The target is a DUF3168 domain-containing protein from Sphingomonadaceae.

Target sequence: MSARDVLMAAVVARVRALPRLQGVTVFDAPPVRAGLPYVLVEEPVLAATGAQGWRGVEGRLTVTLADAGERPVRLRGLVDAVERGLATMPAAIGDGWRLGRMRLVRSRLVGSGGGDRWTGSAEFQLTMWRQDGETER

Starting minibinder sequence: MLSREERVRRRREELLREGREKAERKIREGLDPEEVRRAFEFYERSMLTMDDIDRLEEFHRAFMDFMNRS

Modelled complex:
Amino acid sequence: MSARDVLMAAVVARVRALPRLQGVTVFDAPPVRAGLPYVLVEEPVLAATGAQGWRGVEGRLTVTLADAGERPVRLRGLVDAVERGLATMPAAIGDGWRLGRMRLVRSRLVGSGGGDRWTGSAEFQLTMWRQDGETER
Amino acid sequence: MLSREERVRRRREELLREGREKAERKIREGLDPEEVRRAFEFYERSMLTMDDIDRLEEFHRAFMDFMNRS
């Protein structure tokens, strides 16, 4: 699996497992139609780094949340849960990849659509790495 | 009494010193300085963003293992 695929699968699984998000639909692609609230794990922006035999990836990942209401009380709680949940993700994320850290770098909550719709977003800086298993000394 | 945050900061600094010394030694032993620099920069940037001792230790060990294989 590519580093992108591994990261996406791990983040989606993590978000779906958060107790506060029970019953909230989690998408990994923009929904055409969706009930509210929902969570979207956006495609990350990734760059290869590291050295031969020690593969690294650095990047940014944004999780967007959407909800309805005159005030975003429920959405604030959901955003907080995602922020904490991703910041504490286990290091093992699959296919031999290890997650260095999911660091929250920006959190936003804005109104849209006439004032009764709300969008939250949490943007993370991340690193992940994988050592080739061919030789260990 | 040290807070969790202070323990993490101190351990990070300690591990980074060890990693830098290792990288410098490997350059003296004949490894390509540019390749070592690339590996160390990734290592350093990543360590600076981590806030958990177990993550720091694991990543540091991975770097040291990589240097030993090189």

All structures and outcomes described here are computed predictions, and none has been measured in the laboratory.

The first variant combines S46T in binder helix 2 with R55G and F59L in helix 3, and predicted binding is about unchanged. Thr46 still meets target Thr127, and Leu59 lies against target Trp54 and Trp129 as the phenylalanine does. Gly55 gives up the arginine's hydrogen bonds to the target backbone at Met89, Leu99 and Gly100. Gains and losses may cancel, but they cannot be separated here. The starting design remains the parent, the best design so far and the basis for the next variant.

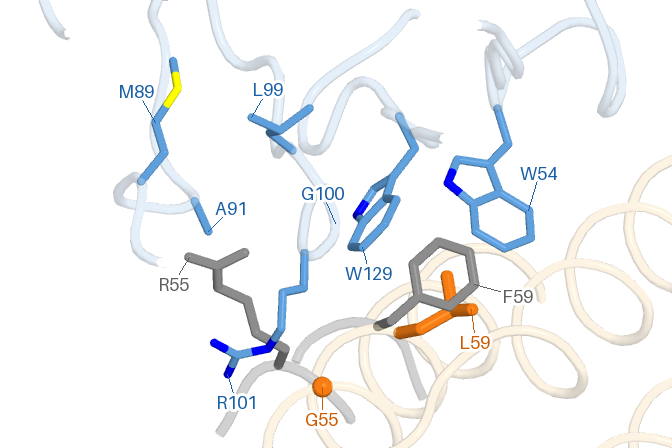
R55G and F59L near target Trp54, Met89, Leu99, Gly100 and Trp129, with old side chains in gray, new ones in orange and target residues in blue. Throughout, dashed lines are the polar contacts of just the one model drawn; the text follows the consensus of the predictions, so the two can differ.

A62S, in helix 3, gives a much better predicted binder. The alanine's contact is a backbone hydrogen bond to target Gln131, whereas the serine hydrogen-bonds to target Trp54 and touches Trp129. The added hydroxyl probably supplies a polar partner beside these rings while taking up little extra room. This variant becomes the parent.

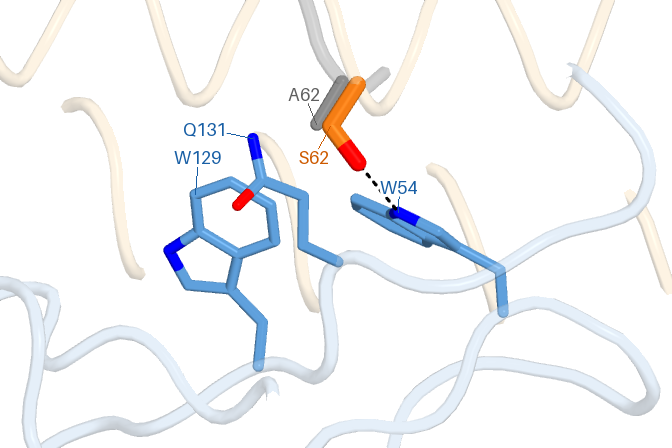
A62S with target Trp54, Trp129 and Gln131.

With F66W, further along helix 3, predicted binding stays about the same. Tryptophan covers target Ala51, Gly53 and Trp54 just as phenylalanine does, and adds a hydrogen bond to the backbone of target Gln52. Either aromatic ring seems to serve, with no evident benefit from the extra bond. The parent keeps Phe66.

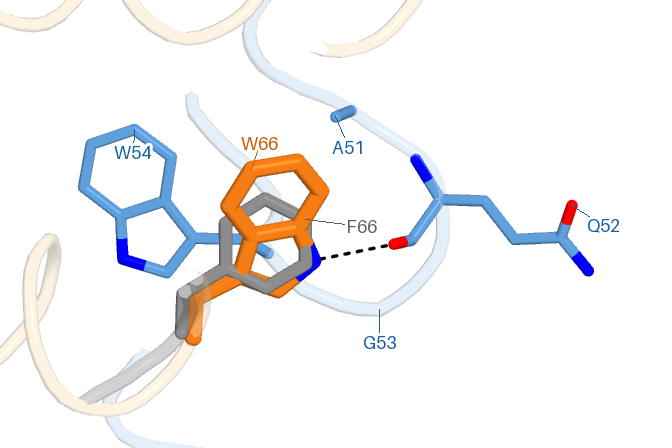
F66W beside target Ala51, Gln52, Gly53 and Trp54.

R55K is predicted to diminish binding. The parent's arginine hydrogen-bonds to the backbone of target Met89 and Leu99 and rests against Ala91, while lysine only grazes this patch. Both are positively charged, so the loss likely reflects arginine's longer reach and its ability to donate hydrogen bonds in several directions. Arg55 stays.

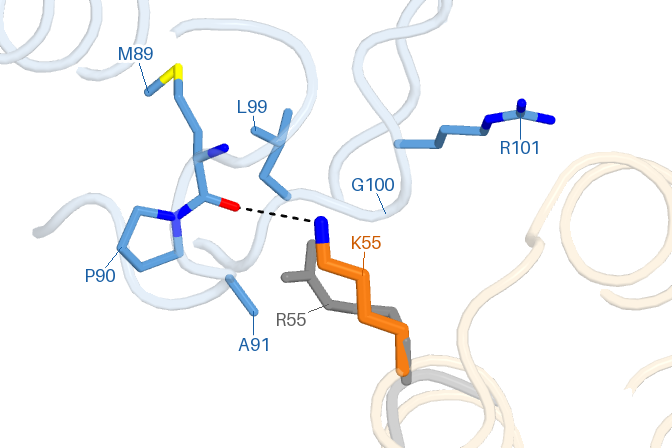
R55K near target Met89, Ala91, Leu99 and Gly100.

F42H, in helix 2, makes a poorer predicted binder. Phenylalanine spans target Thr49, Gly50, Trp54, Gly56 and Trp129. Histidine no longer reaches the last two, and although it hydrogen-bonds to target Thr49, binder Arg45 loses its own bond to that residue. A smaller, more polar ring appears to fill this site less well, and Phe42 is retained.

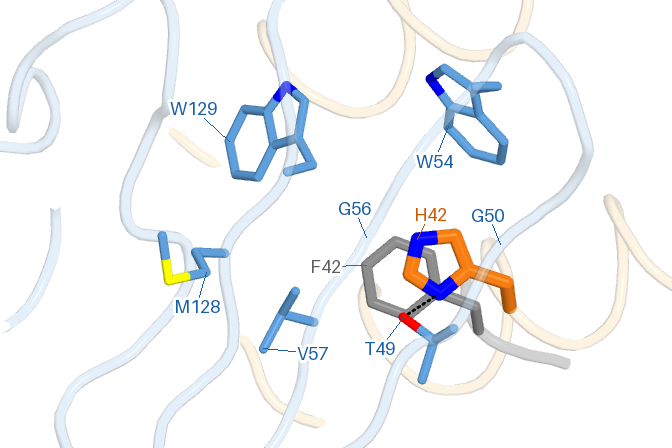
F42H among target Thr49, Gly50, Trp54, Gly56 and Trp129.

D51H changes the loop between binder helices 2 and 3, and predicted binding is weaker. Aspartate forms a salt bridge with target Arg101. Histidine still touches that arginine and hydrogen-bonds to it, which suggests that the negative charge contributes something a neutral contact cannot replace. The mutation is dropped.

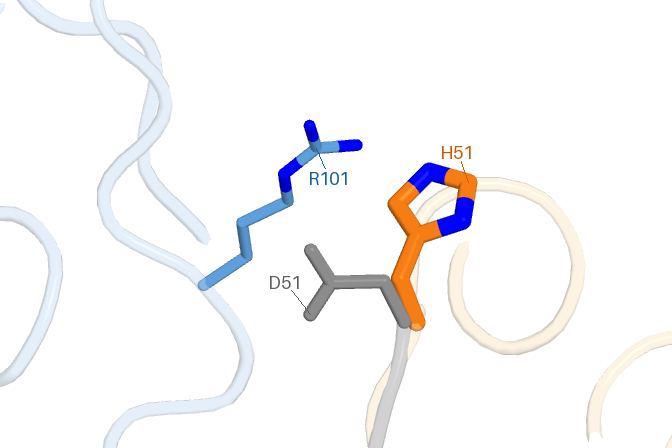
D51H and target Arg101.

The next variant joins E35R in helix 2 to F66R and R69T in helix 3, and is a much poorer predicted binder. It cannot be placed reliably on the target, so its contacts are unknown. In the parent, Glu35 is marginal, Phe66 covers the target loop around Trp54, and Arg69 bonds to the backbone of target Gly53. Disturbing both contacts with that loop is a plausible cause, but no single mutation can be blamed. None is kept.

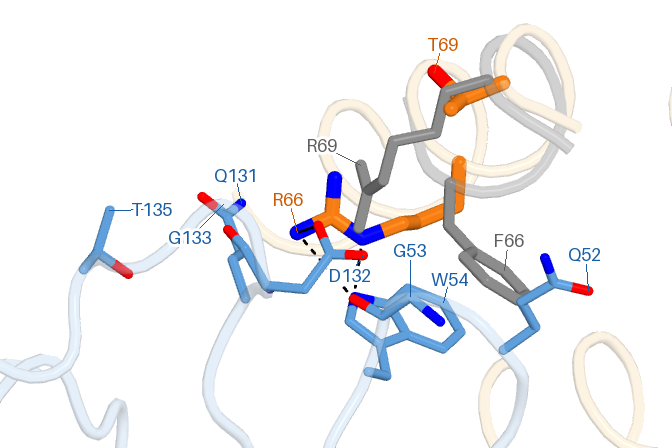
F66R and R69T with target Gln52, Gly53, Trp54 and Gln131.

R69M on its own is predicted to diminish binding. Methionine is long and flexible like arginine, but its side chain cannot donate the hydrogen bond to the backbone of target Gly53, and it finds no lasting contact instead. That bond appears useful even this close to the binder's C-terminus, and Arg69 remains.

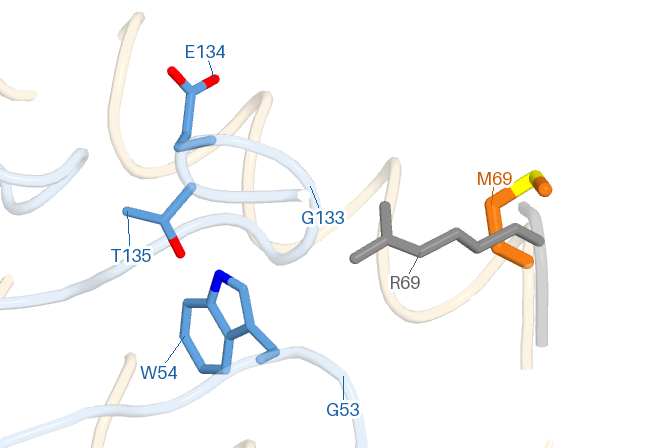
R69M near target Gly53, Trp54 and Gly133.

For R38I, in helix 2, predicted binding is weaker. Both side chains touch target Gly50, so the local contacts do not explain the result. Further away, binder Thr49 loses its backbone hydrogen bond to target Arg101 and binder Phe42 gains contact with target Thr127, possibly reflecting a small change in how the helix sits. The parent is unchanged.

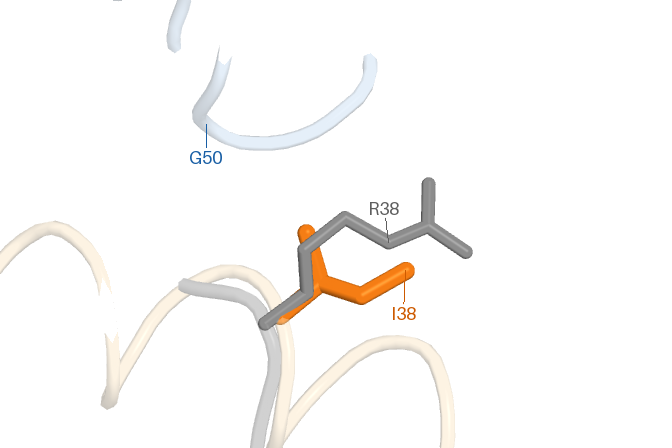
R38I beside target Gly50.

F59Y is predicted to diminish binding sharply. The parent's Phe59 lies against target Trp54 and Trp129, while the tyrosine variant has no dependable bound arrangement. The only chemical difference is a hydroxyl at the ring's tip, which may lack either room or a hydrogen-bond partner beside the tryptophans. Tyrosine is not carried forward.

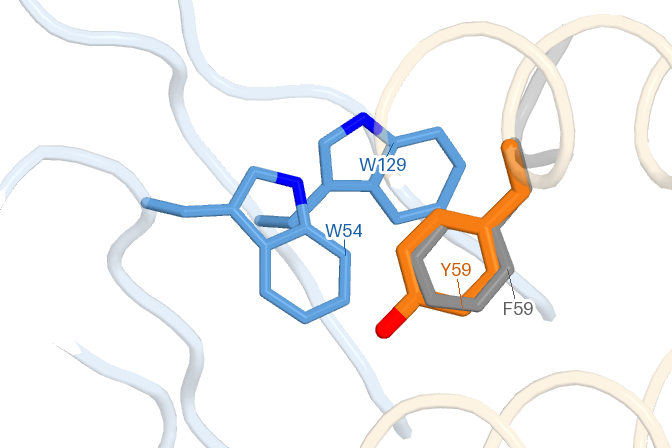
F59Y with target Trp54 and Trp129.

E35V leaves predicted binding essentially level. Glutamate only brushes target Ala51 and Gln52, and valine only brushes Ala51. With so little contact in this parent, exchanging a charge for a small hydrophobic group seems to matter little. Glu35 stays in place.

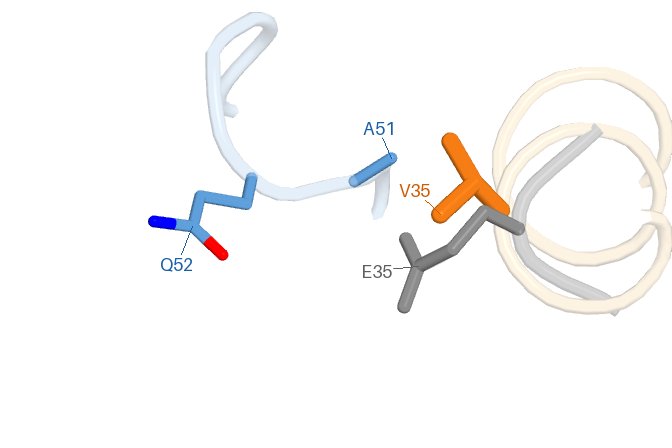
E35V near target Ala51 and Gln52.

The F66M variant is a much poorer predicted binder. Methionine keeps contact with target Trp54 but leaves Ala51 and Gly53. Helix 2 contacts also rearrange, with binder Tyr43 losing target Trp54 and binder Arg38 and Phe42 losing target Gly50. Since tryptophan is tolerated here, the target loop seems to need a broad, flat ring and not merely a hydrophobic side chain. Phe66 is retained.

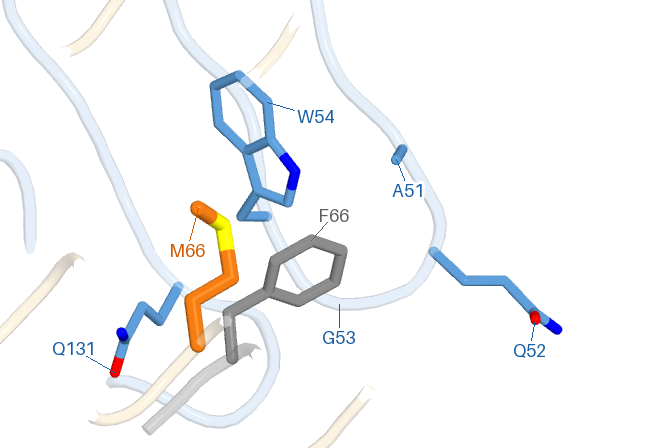
F66M beside target Ala51, Gly53 and Trp54.

E35M, R55H and E58K together are predicted to diminish binding. Met35 gains contact with target Ala91's distant counterpart in the interface, Ala51, while His55 touches target Ala91 without the arginine's backbone hydrogen bonds. In helix 3, binder Glu58 forms a salt bridge with target Arg98, and lysine instead puts a positive charge beside it. The lost bonds and the repulsion are both plausible costs, though their shares are unknown. All three mutations are discarded.

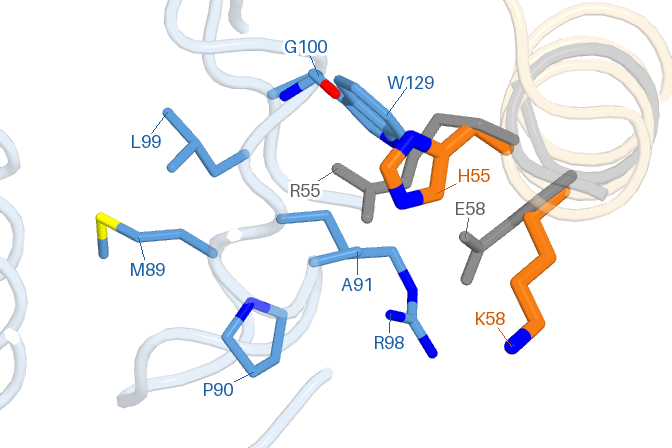
R55H and E58K near target Met89, Ala91, Arg98, Leu99 and Trp129.

R45A, in helix 2, yields a poorer predicted binder. Arginine hydrogen-bonds to target Thr49 and forms a salt bridge with target Glu58, both on strands. Alanine makes no persistent contact, and the loss of these polar links is the likely cause. The parent keeps Arg45.

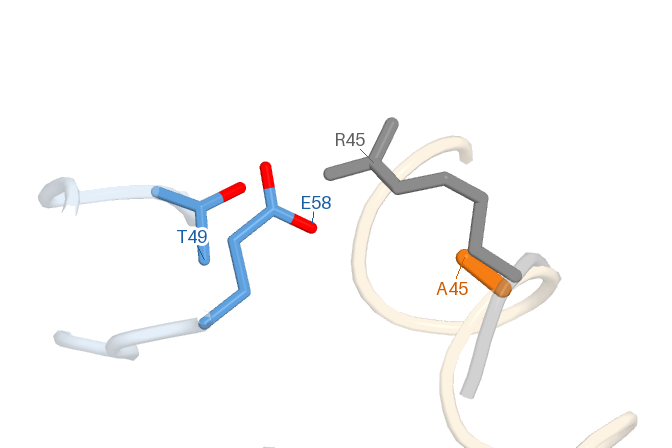
R45A with target Thr49 and Glu58.

With S46L, R55V and F59V, predicted binding is much weaker. Leu46 reaches target Trp54, Thr127 and Trp129, where serine only skims Thr127. However, Val55 loses the arginine's hold on the target, Val59 keeps target Trp129 but not Trp54, and binder Thr49 and Asp51 both lose their links to target Arg101. The losses may outweigh the new packing, or leucine may itself crowd the site. The parent stands.

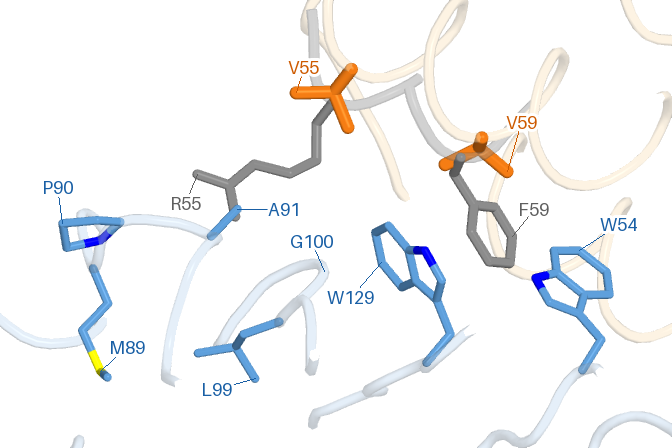
R55V and F59V near target Trp54, Met89, Ala91, Leu99 and Trp129.

With A39G, S46T and F59L, predicted binding is much stronger. In helix 2, Gly39 gives up most of alanine's contact with target Trp54, while Thr46 settles against target Thr127 and Trp129. Leu59 keeps both target tryptophans, and binder Glu35 now engages target Ala51 and Gln52. Removing the alanine's methyl may let the helix approach that loop, but no mutation is isolated. The first variant also has S46T and F59L, yet it lacks Gly39, Arg55 and Ser62, so the comparison cannot assign credit. All three mutations enter the new parent.

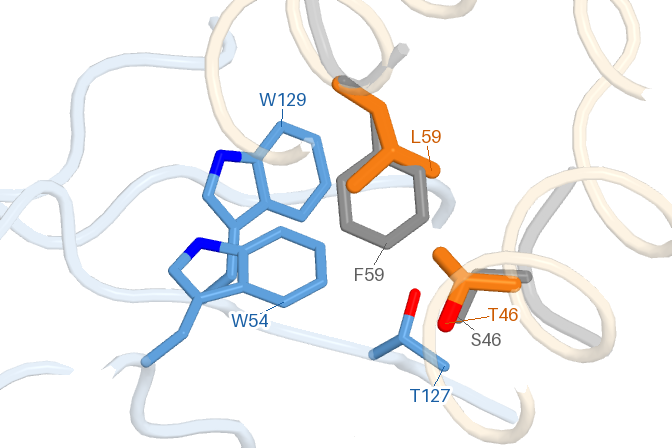
F59L and S46T with target Trp54, Thr127 and Trp129.

S62M is predicted to diminish binding greatly. Methionine touches target Trp54 and Trp129 but loses the serine's hydrogen bond to Trp54, and binder Glu35 and Arg38 lose some contacts with the same target loop. Together with A62S, this suggests that the position suits a small hydrogen-bonding side chain more than added hydrophobic bulk. Ser62 stays.

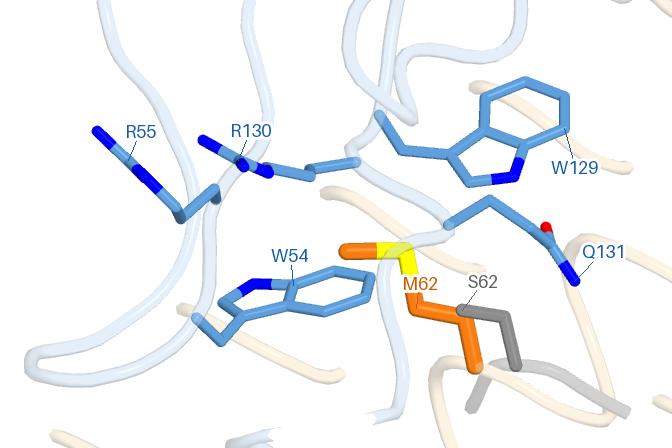
S62M beside target Trp54, Trp129 and Gln131.

Combining R38K, M50D and F66A gives a much poorer predicted binder. The binder shifts on the target, and Lys38 loses the arginine's contact with target Ala51. In the binder loop, Asp50 trades methionine's packing against target Gly100 and Trp129 for a salt bridge with Arg101. Ala66 touches target Gln131 instead of the Trp54 loop. Losing that ring would fit the F66M result, although the other mutations may contribute. None is adopted.

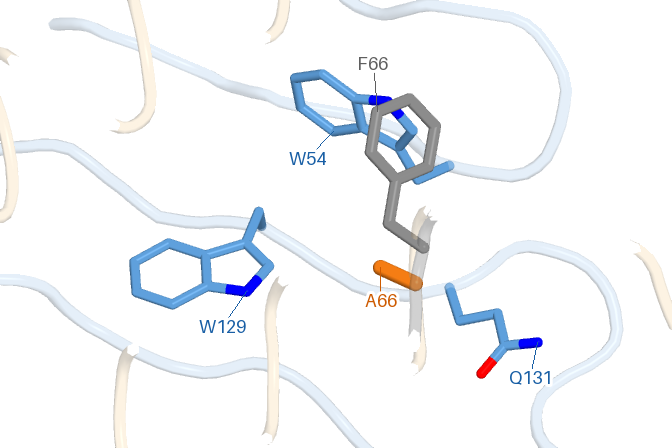
F66A near target Trp54, Trp129 and Gln131, with the old binder laid onto the new pose.

E35N is predicted to boost binding. In this parent, glutamate touches target Ala51 and Gln52 and hydrogen-bonds to the backbone of Gln52 and Gly53. Asparagine keeps only the Gln52 interactions, while binder Arg38 gains contact with target Gly50 and binder Arg55 with target Gly100. The contacts at position 35 do not explain the gain, though a shorter, neutral amide may sit more comfortably against the loop backbone. The mutation is kept.

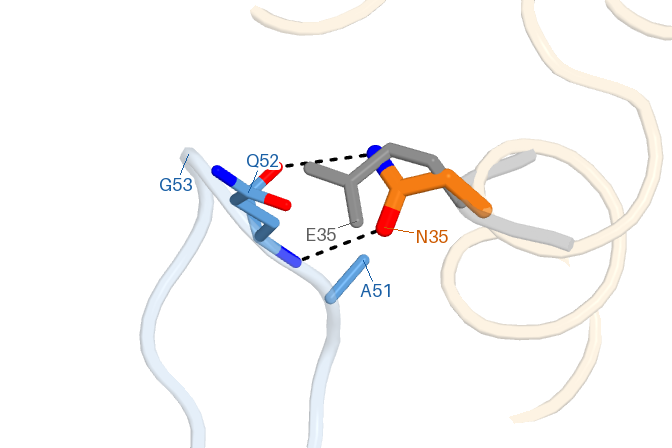
E35N with target Ala51, Gln52 and Gly53.

The best design overall carries E35N, A39G, S46T, F59L and A62S. It is a much better predicted binder than the starting design, and its interface is modelled with confidence.

Final sequence: MLSREERVRRRREELLREGREKAERKIREGLDPENVRRGFEFYERTMLTMDDIDRLEELHRSFMDFMNRS

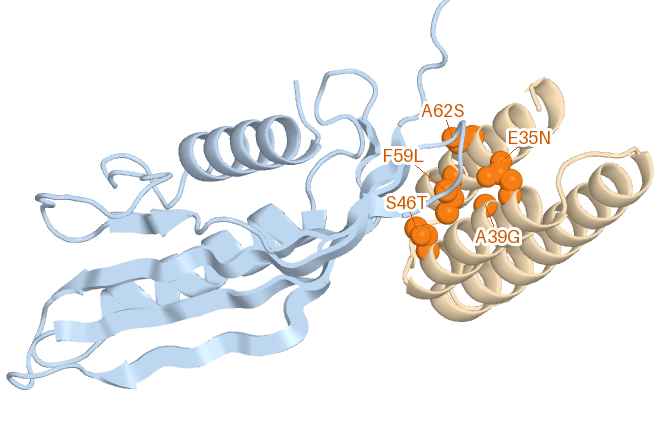
The whole final complex, with the target in pale blue, the binder in pale orange and the side chains that differ from the start as orange spheres.

The predictions favor a binder that surrounds target Trp54 and Trp129 with closely fitting side chains. Binder Phe42 and Leu59 touch both rings, supported by Tyr43, Thr46, Met50 and Phe63. Position 62 does best with a small hydroxyl that bonds to target Trp54, and position 66 with phenylalanine or tryptophan across the target loop from Ala51 to Trp54. Asparagine is favored at binder position 35, beside that loop, while Gly39, Thr46 and Leu59 are supported only as a set.

Around this core, the predictions favor arginine at binder positions 38, 45, 55 and 69. Arg45 pairs with target Thr49 and Glu58, and binder Arg55 and Arg69 bond to the target backbone. Binder Asp51 supplies a negative charge for target Arg101, and binder Glu58 does so for target Arg98, though the latter is changed only in combination. The changes to avoid are histidine at binder position 42, tyrosine at 59, bulk at 62, a nonaromatic residue at 66, and the removal of these outer salt bridges and hydrogen bonds, even by a substitution as conservative as R55K.